Fitting a nanobody to a mycobacterial immunity protein domain

A surface that mixes charged side chains with exposed hydrophobic ones poses a double problem: a binder must cover the nonpolar parts while offering partners to any charges it takes out of water. The site considered here, formed by helices and an adjoining loop, belonged to a colicin D immunity protein domain-containing protein from Mycobacterium, and the binder was a nanobody (VHH). All structures and effects on binding were computed, so they are plausible estimates and not measurements.

Target sequence: MFREDASVERMTAKYQELISRFINRGISAPEFQSLYVTVFKDDGDQVSGAEFKILDRLFADVDDYTADPELRETAGGLDDEQLRTCAREAYRKLYES

Starting nanobody: QVQLVESGGALVQPGGSLRLSCAASGFTFSVSRMRWYRQAPGKEREWVAGISNSGLFTKYEDSVKGRFTISRDDARNTVYLQMNSLKPEDTAVYYCAKPPPKLGPGEYSYWGQGTQVTVSS

Predicted complex (target, then binder):
């Protein structure tokens, strides 16, 4: 239990500032996409569980983000504010009781 | 292996309704975005509708907005397309698709076999 909590905290702590910056408009959606992908793919502390599932779902949302409005109209995808909604939900689940 | 199986296609009169289903297996459905495409005879396959992995966000091609609704049921690994106010120009084979990740090494969309929708008087 205690060791498991520490492993989860090591993983989730890597994302908190990044997600917060995007939610608060400190970085753009394309910047968030690029940074989130890098952190997620390079994360050596990933441990299975509910927290990882939240991070994995946000990764899928980041992958669905489409900056080009023409491409969104012909192939779908999330716009900036939809991605920010996803990020806000992930933040709430990971960092707010 | 990824499998997508469409069903529900039929012959209907203009103004009619149909509900298409796409049963999915062989991948983690709950984190996958899903799409419907269609292909009319002699035409290229075109995107119709999409749904985000969570189902919170949907998007439609202009000609079907207000008439078609995409939805998902993660408990059943199934995507739906509710089609209302059908027109002859909606006649096509409808395909469920799992597009490749845009940010990963994935190289293929996965497609079902398709289900025929025919709108004719």
């Amino acid at each position: 239990m205690f060791r498991e909590d520490a492993s989860v905290e090591r993983m989730t702590a890597k994302y908190q500032e990044l997600i917060s910056r995007f939610i608060n408009r400190g970085i753009s959606a394309p910047e968030f996409q690029s940074l989130y992908v890098t952190v997620f793919k390079d994360d050596g502390d990933q441990v299975s569980g509910a927290e990882f599932k939240i991070l994995d779902r946000l990764f899928a949302d980041v992958d669905d983000y489409t900056a080009d409005p023409e491409l969104r109209e012909t192939a779908g995808g999330l716009d900036d504010e939809q991605l920010r909604t996803c990020a806000r939900e992930a933040y709430r689940k990971l960092y707010e009781s | 292996q990824v499998q997508l199986v469409e069903s529900g296609g039929a012959l209907v009169q203009p103004g009619g309704s149909l509900r298409l289903s796409c049963a999915a297996s062989g991948f983690t459905f709950s984190v996958s975005r899903m799409r419907w495409y269609r292909q009319a005879p002699g035409k290229e396959r075109e995107w119709v509708a999409g749904i985000s992995n969570s189902g919170l966000f949907t998007k439609y091609e202009d000609s079907v907005k207000g008439r078609f609704t995409i939805s998902r049921d993660d408990a059943r690994n199934t995507v739906y397309l509710q089609m209302n106010s059908l027109k002859p120009e909606d006649t096509a084979v409808y395909y469920c698709a799992k597009p490749p990740p845009k940010l990963g090494p994935g190289e293929y969309s996965y497609w079902g076999q398709g289900t025929q929708v025919t709108v004719s008087s």

Residues were numbered sequentially along each chain, not by an antibody scheme. In the starting model, the binder's R33 and R35 in CDR1 faced the target's acidic pair D63 and D64. In CDR2, F57 rested against target L78, Q82, T85 and C86, while framework W47 covered target E73 through G76. CDR3 reached across target D63 toward V37 and K41. Each candidate was made from the best design so far, the incumbent, and compared with it.

The mutation N53→R in CDR2 likely made the nanobody a looser binder than the starting design, by prediction. The asparagine had hydrogen-bonded to target R57 and D61 and lain against A60. With arginine, the complex could not be modelled reliably. A long cation might suit target D61, but it would also stand beside the positive R57, and it may simply not have fitted.

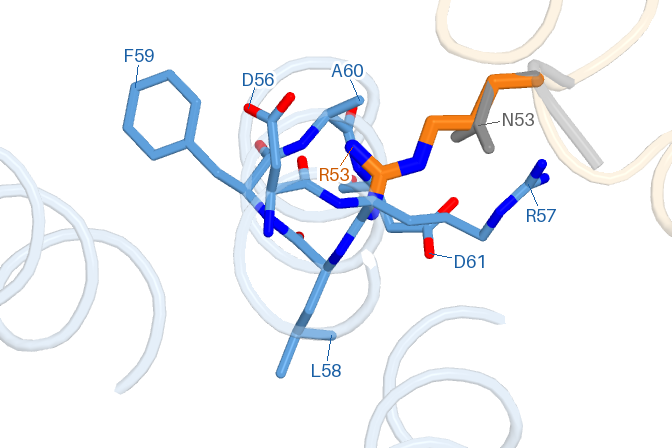
Binder N53→R laid onto the earlier design's pose, with the old side chain gray, the new one orange and target residues D56 through D61 blue. Each close-up shows one of several predicted models, with close polar atoms joined by dashes; the text goes by what most predictions agree on, which may be fewer bonds.

When G104→I was introduced in CDR3, the predicted verdict for binding was improvement. Glycine, having no side chain, had only grazed target K41 and D63. Isoleucine settled against target F59, and elsewhere binder V31 gained contact with target R57. Covering an aromatic ring with a hydrocarbon side chain shields both from water, which probably contributed to the gain. This candidate became the incumbent.

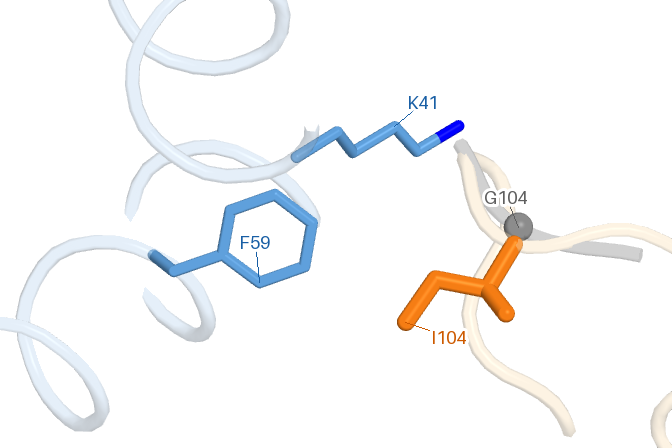
Binder G104→I with target K41 and F59.

It seemed that V31→W in CDR1 left predicted affinity for the target far lower. The compact valine had fitted against target D56 and R57, whereas the tryptophan variant had no dependable placement. Presumably the indole ring needed more room than lay between this loop and the target helix. Valine stayed.

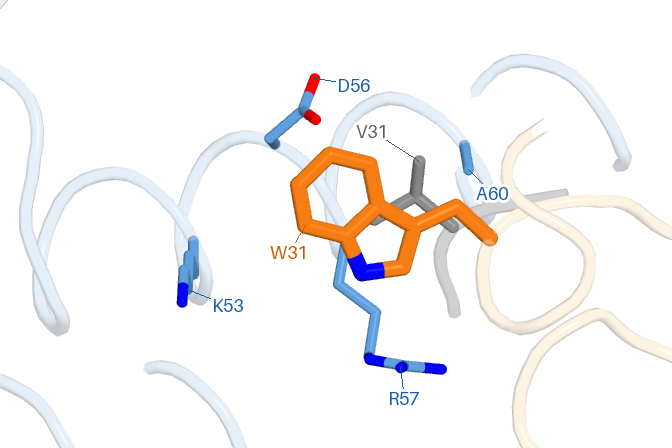
Binder V31→W with target K53, D56, R57 and A60.

N53→Y likely made the nanobody a far looser binder than the incumbent in the modelling. Asparagine had been hydrogen-bonding to target R57 through both backbone and side chain, and also to D61, while touching A60. No trustworthy complex emerged with tyrosine. Its hydroxyl can form hydrogen bonds too, but at the far end of a rigid ring it probably overshot these partners.

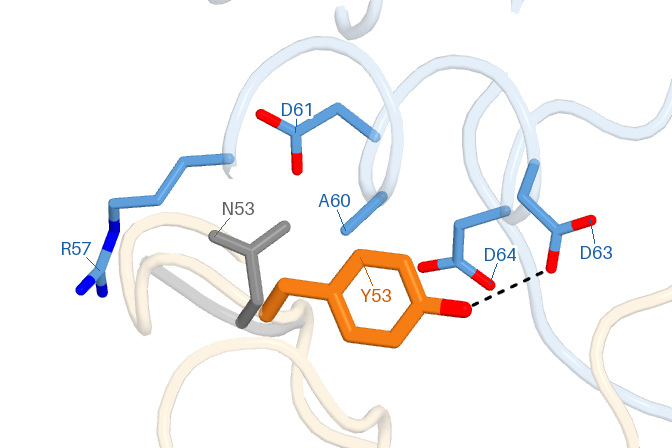
Binder N53→Y with target R57, A60, D61, D63 and D64.

With S54→G in CDR2, the computed verdict for binding was impairment. Serine had only brushed target R57, yet without it the binder's position became uncertain. So slight a contact did not explain the result. Glycine makes a backbone more flexible, and one possibility is that it unsettled the turn carrying binder N53.

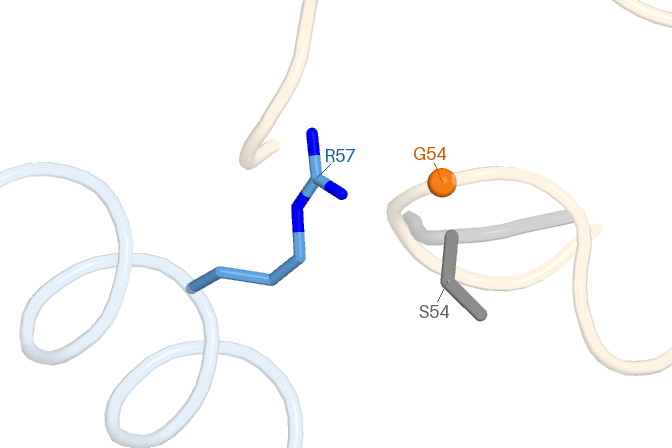
Binder S54→G with target R57.

It appeared that N53→R, now made in the design carrying I104, left expected affinity far lower. Once more, replacing the amide that bonded to target R57 and D61 gave no credible arrangement of the two proteins. The added hydrophobic contact in CDR3 evidently did not make arginine acceptable in CDR2.

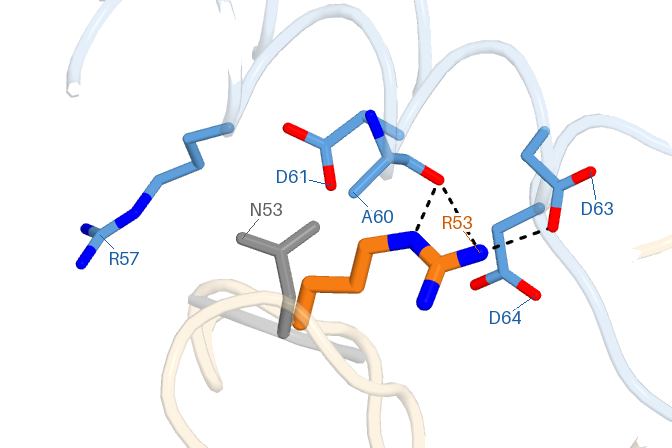
Binder N53→R with target R57, A60, D61, D63 and D64.

N53→W was predicted to make the nanobody a far looser binder than the incumbent. Tryptophan can donate a hydrogen bond but lacks asparagine's acceptor oxygen, and this variant could not be placed with confidence either. Arginine, tyrosine and tryptophan differ in chemistry but are all much larger than asparagine, which suggested that the space by target R57, A60 and D61 called for a short polar group.

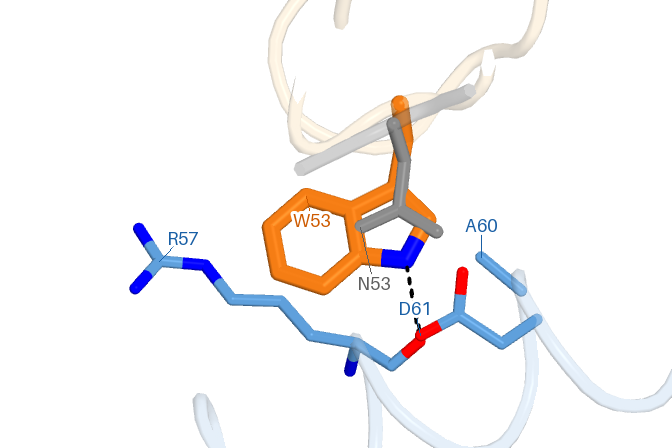
Binder N53→W with target R57, A60 and D61.

When I104→R was introduced, the modelled verdict for binding was impairment. Arginine kept contact with target F59 and added a salt bridge to D56. However, binder L103 traded target Q33 for F59, and binder K59 lost its close fit against target R72 and E73 while its charge came near that of R72. An exposed salt bridge often earns little, because water already solvates both partners, and here it apparently did not repay the disturbance. Isoleucine was kept.

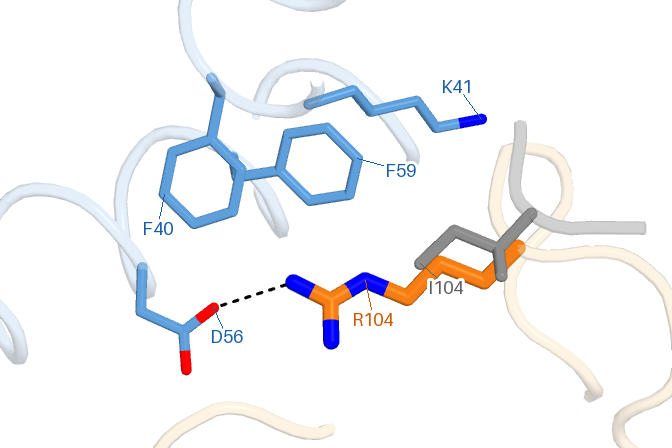
Binder I104→R with target F40, K41, D56 and F59.

It seemed that L103→F in CDR3 left predicted affinity far higher. Leucine had lain against target Q33, V37, V62 and D63. Phenylalanine kept these contacts except V62 and preserved the backbone hydrogen bonds to target K41 and D63. Elsewhere, binder R33 drew against target D63, and binder W47 against target E73. The broad, flat ring may have filled the patch better and seated the whole binder more snugly, although the contacts alone hardly explained so large a gain. The new incumbent carried F103 and I104.

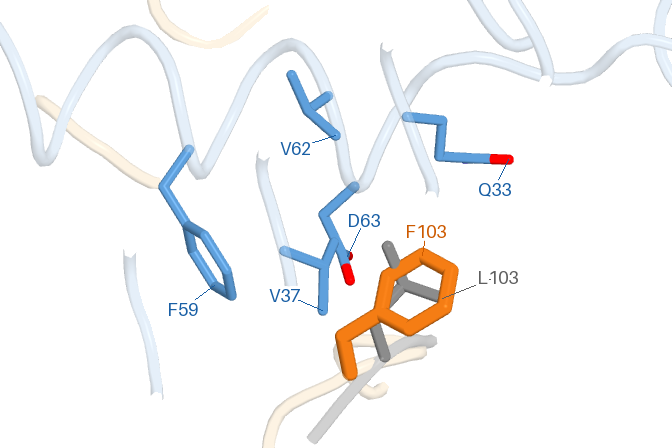
Binder L103→F with target Q33, V37, F59, V62 and D63.

K102→L in CDR3 likely made the nanobody a far looser binder, as computed against this incumbent. Lysine had lain along target D63, bonded to it through its own backbone, and given side-chain hydrogen bonds to target T66 and the backbone of D63 and Y65. The leucine variant yielded no reliable complex. An ammonium group suits exposed carbonyl oxygens, and a hydrocarbon would presumably have left them without a partner.

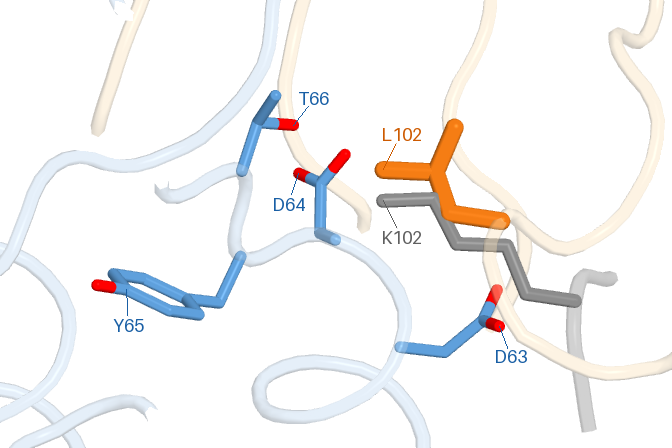
Binder K102→L with target D63, D64, Y65 and T66.

With F103→Y, the predicted verdict for binding was severe impairment. The ring left target Q33 and V37 for K41 and F59, staying in touch with D63, and the backbone hydrogen bond to target K41 disappeared. Binder R33 also eased away from target D63. Tyrosine differs only by a hydroxyl, so the likely cause was that this polar tip could not be accommodated where phenylalanine had sat.

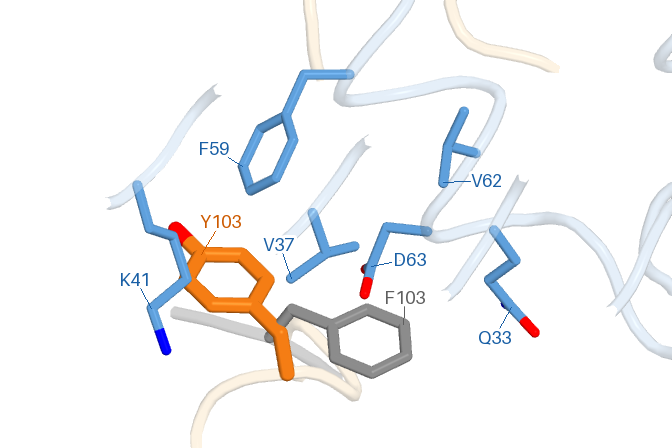
Binder F103→Y with target Q33, V37, K41, F59, V62 and D63.

It appeared that S52→I in CDR2 left computed affinity far lower. Serine had made only glancing contact with target D64 and L78, and the isoleucine variant found no convincing position. A light contact need not mean spare room. The branched, nonpolar side chain may have crowded the interface or covered the carboxylate of target D64.

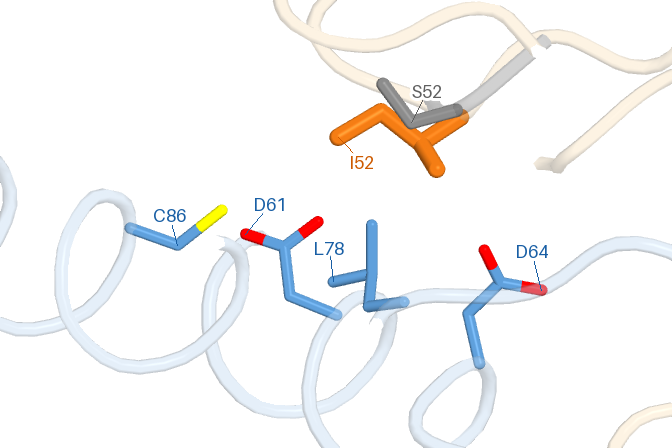
Binder S52→I with target D61, D64, L78 and C86.

R33→Q in CDR1 was expected to make the nanobody a looser binder than the incumbent. Arginine had rested against target D63 and D64 and formed salt bridges with both. Glutamine still hydrogen-bonded to D63 and touched D64, but a neutral amide cannot offset adjacent negative charges, which probably accounted for the loss.

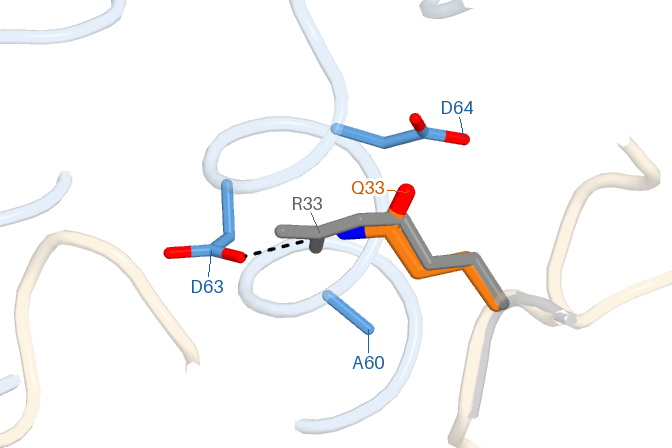
Binder R33→Q with target A60, D63 and D64.

When I104→V was introduced, the predicted verdict for binding was essentially no change. Valine lay against target F59 as isoleucine had. Both are branched and hydrophobic, and isoleucine's extra carbon apparently added little. With no advantage to the swap, the incumbent kept I104.

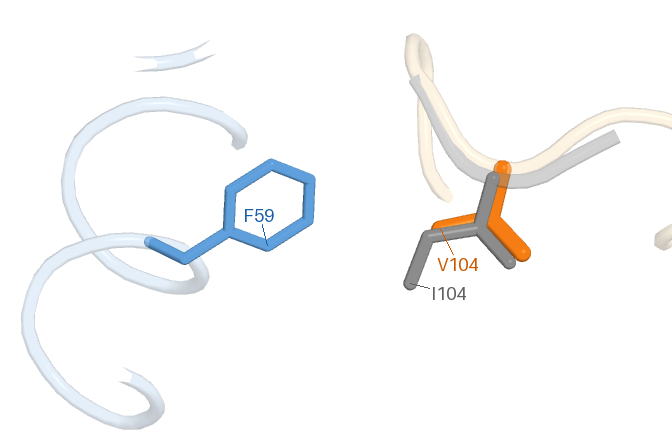
Binder I104→V with target F59.

It seemed that K59→V in the binder's CDR2 left modelled affinity far lower. Lysine had stretched along target R72 and E73 and formed a salt bridge with E73. Valine merely skimmed target G76, and binder R33 lost its close fit to target D63. Reach and positive charge were removed together, so either or both could have mattered.

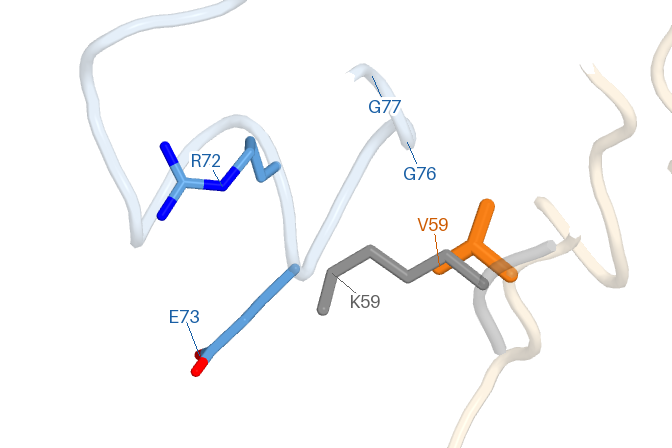
Binder K59→V with target R72, E73, G76 and G77.

V31→T likely made the nanobody neither a tighter nor a looser binder in the prediction. Valine had leaned on target R57, while threonine made only faint contact with D56, R57 and A60. The two have nearly the same shape. Taken with the tryptophan result, this suggested that size mattered more here than polarity. The incumbent kept valine.

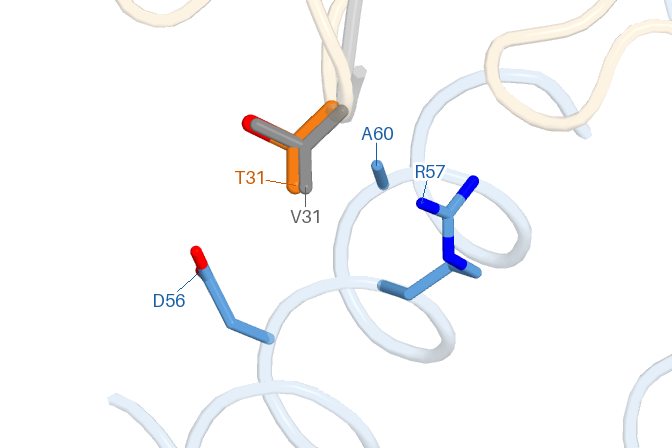
Binder V31→T with target D56, R57 and A60.

With R35→L in CDR1, the computed verdict for binding was impairment. Arginine had formed a salt bridge with target D64 and a hydrogen bond to the backbone of A75, whereas leucine scarcely reached A75. Binder R33 took over the bond to that backbone but gave up its salt bridge and close contact with target D63, and binder K102 lost its bond to target T66. Apparently one arginine could not do the work of both.

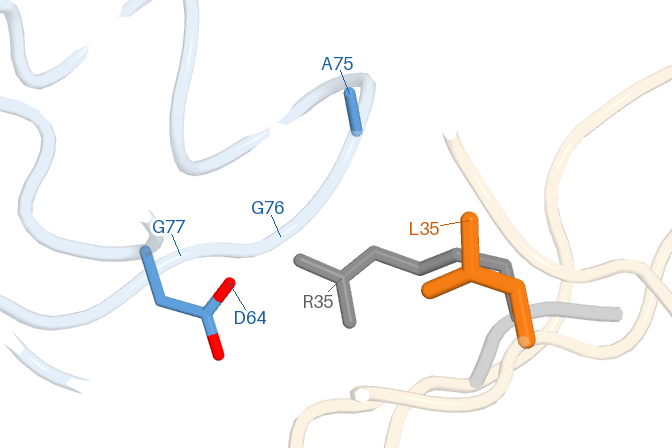
Binder R35→L with target D64, A75, G76 and G77.

It appeared that P101→N in CDR3 left predicted affinity higher. Proline had hardly met target D63, but asparagine lay against both F59 and D63, and binder F103 extended its contacts to target F59 and V62. In exchange, F103 lost its backbone bond to target D63, binder K102 its bond to target T66, and binder R33 its close fit to target D63. Removing proline's ring may have freed the loop to settle more fully on the hydrophobic patch. This candidate became the incumbent.

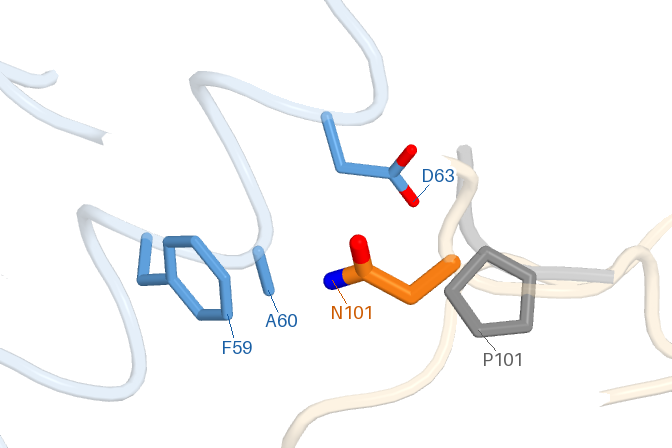
Binder P101→N with target F59, A60 and D63.

The best design of the series combined P101→N, L103→F and G104→I, all in CDR3. It was predicted to bind far better than the start, and its interface was modelled with confidence.

Final nanobody: QVQLVESGGALVQPGGSLRLSCAASGFTFSVSRMRWYRQAPGKEREWVAGISNSGLFTKYEDSVKGRFTISRDDARNTVYLQMNSLKPEDTAVYYCAKPPNKFIPGEYSYWGQGTQVTVSS

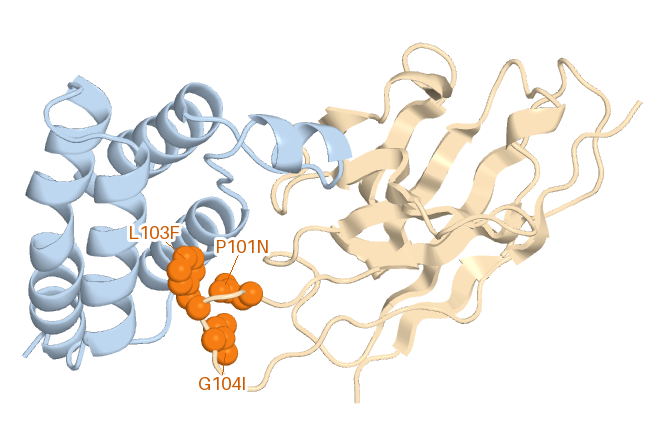
The whole final complex, with the target pale blue, the binder pale orange and the side chains that differ from the start as orange spheres.

The predictions favored a binder that covered the target's hydrophobic patch at V37, F59 and V62 with CDR3. That meant phenylalanine at binder position 103, a branched hydrophobic residue such as isoleucine or valine at 104, and asparagine in preference to proline at 101. Around the target's acidic residues they favored long, positive side chains: binder R33 and R35 for target D63 and D64, binder K59 for target E73, and binder K102 for the backbone at target D63. Binder W47 and F57 also made broad contacts, but were never varied.

Near target R57, A60 and D61, the predictions favored compact binder residues, with asparagine at 53, serine on either side of it, and valine or threonine at 31. They argued against bulk at 31, 52 or 53, glycine at 54, a ring hydroxyl at 103, arginine at 104, and neutral replacements for the binder's positive residues at 33, 35, 59 and 102.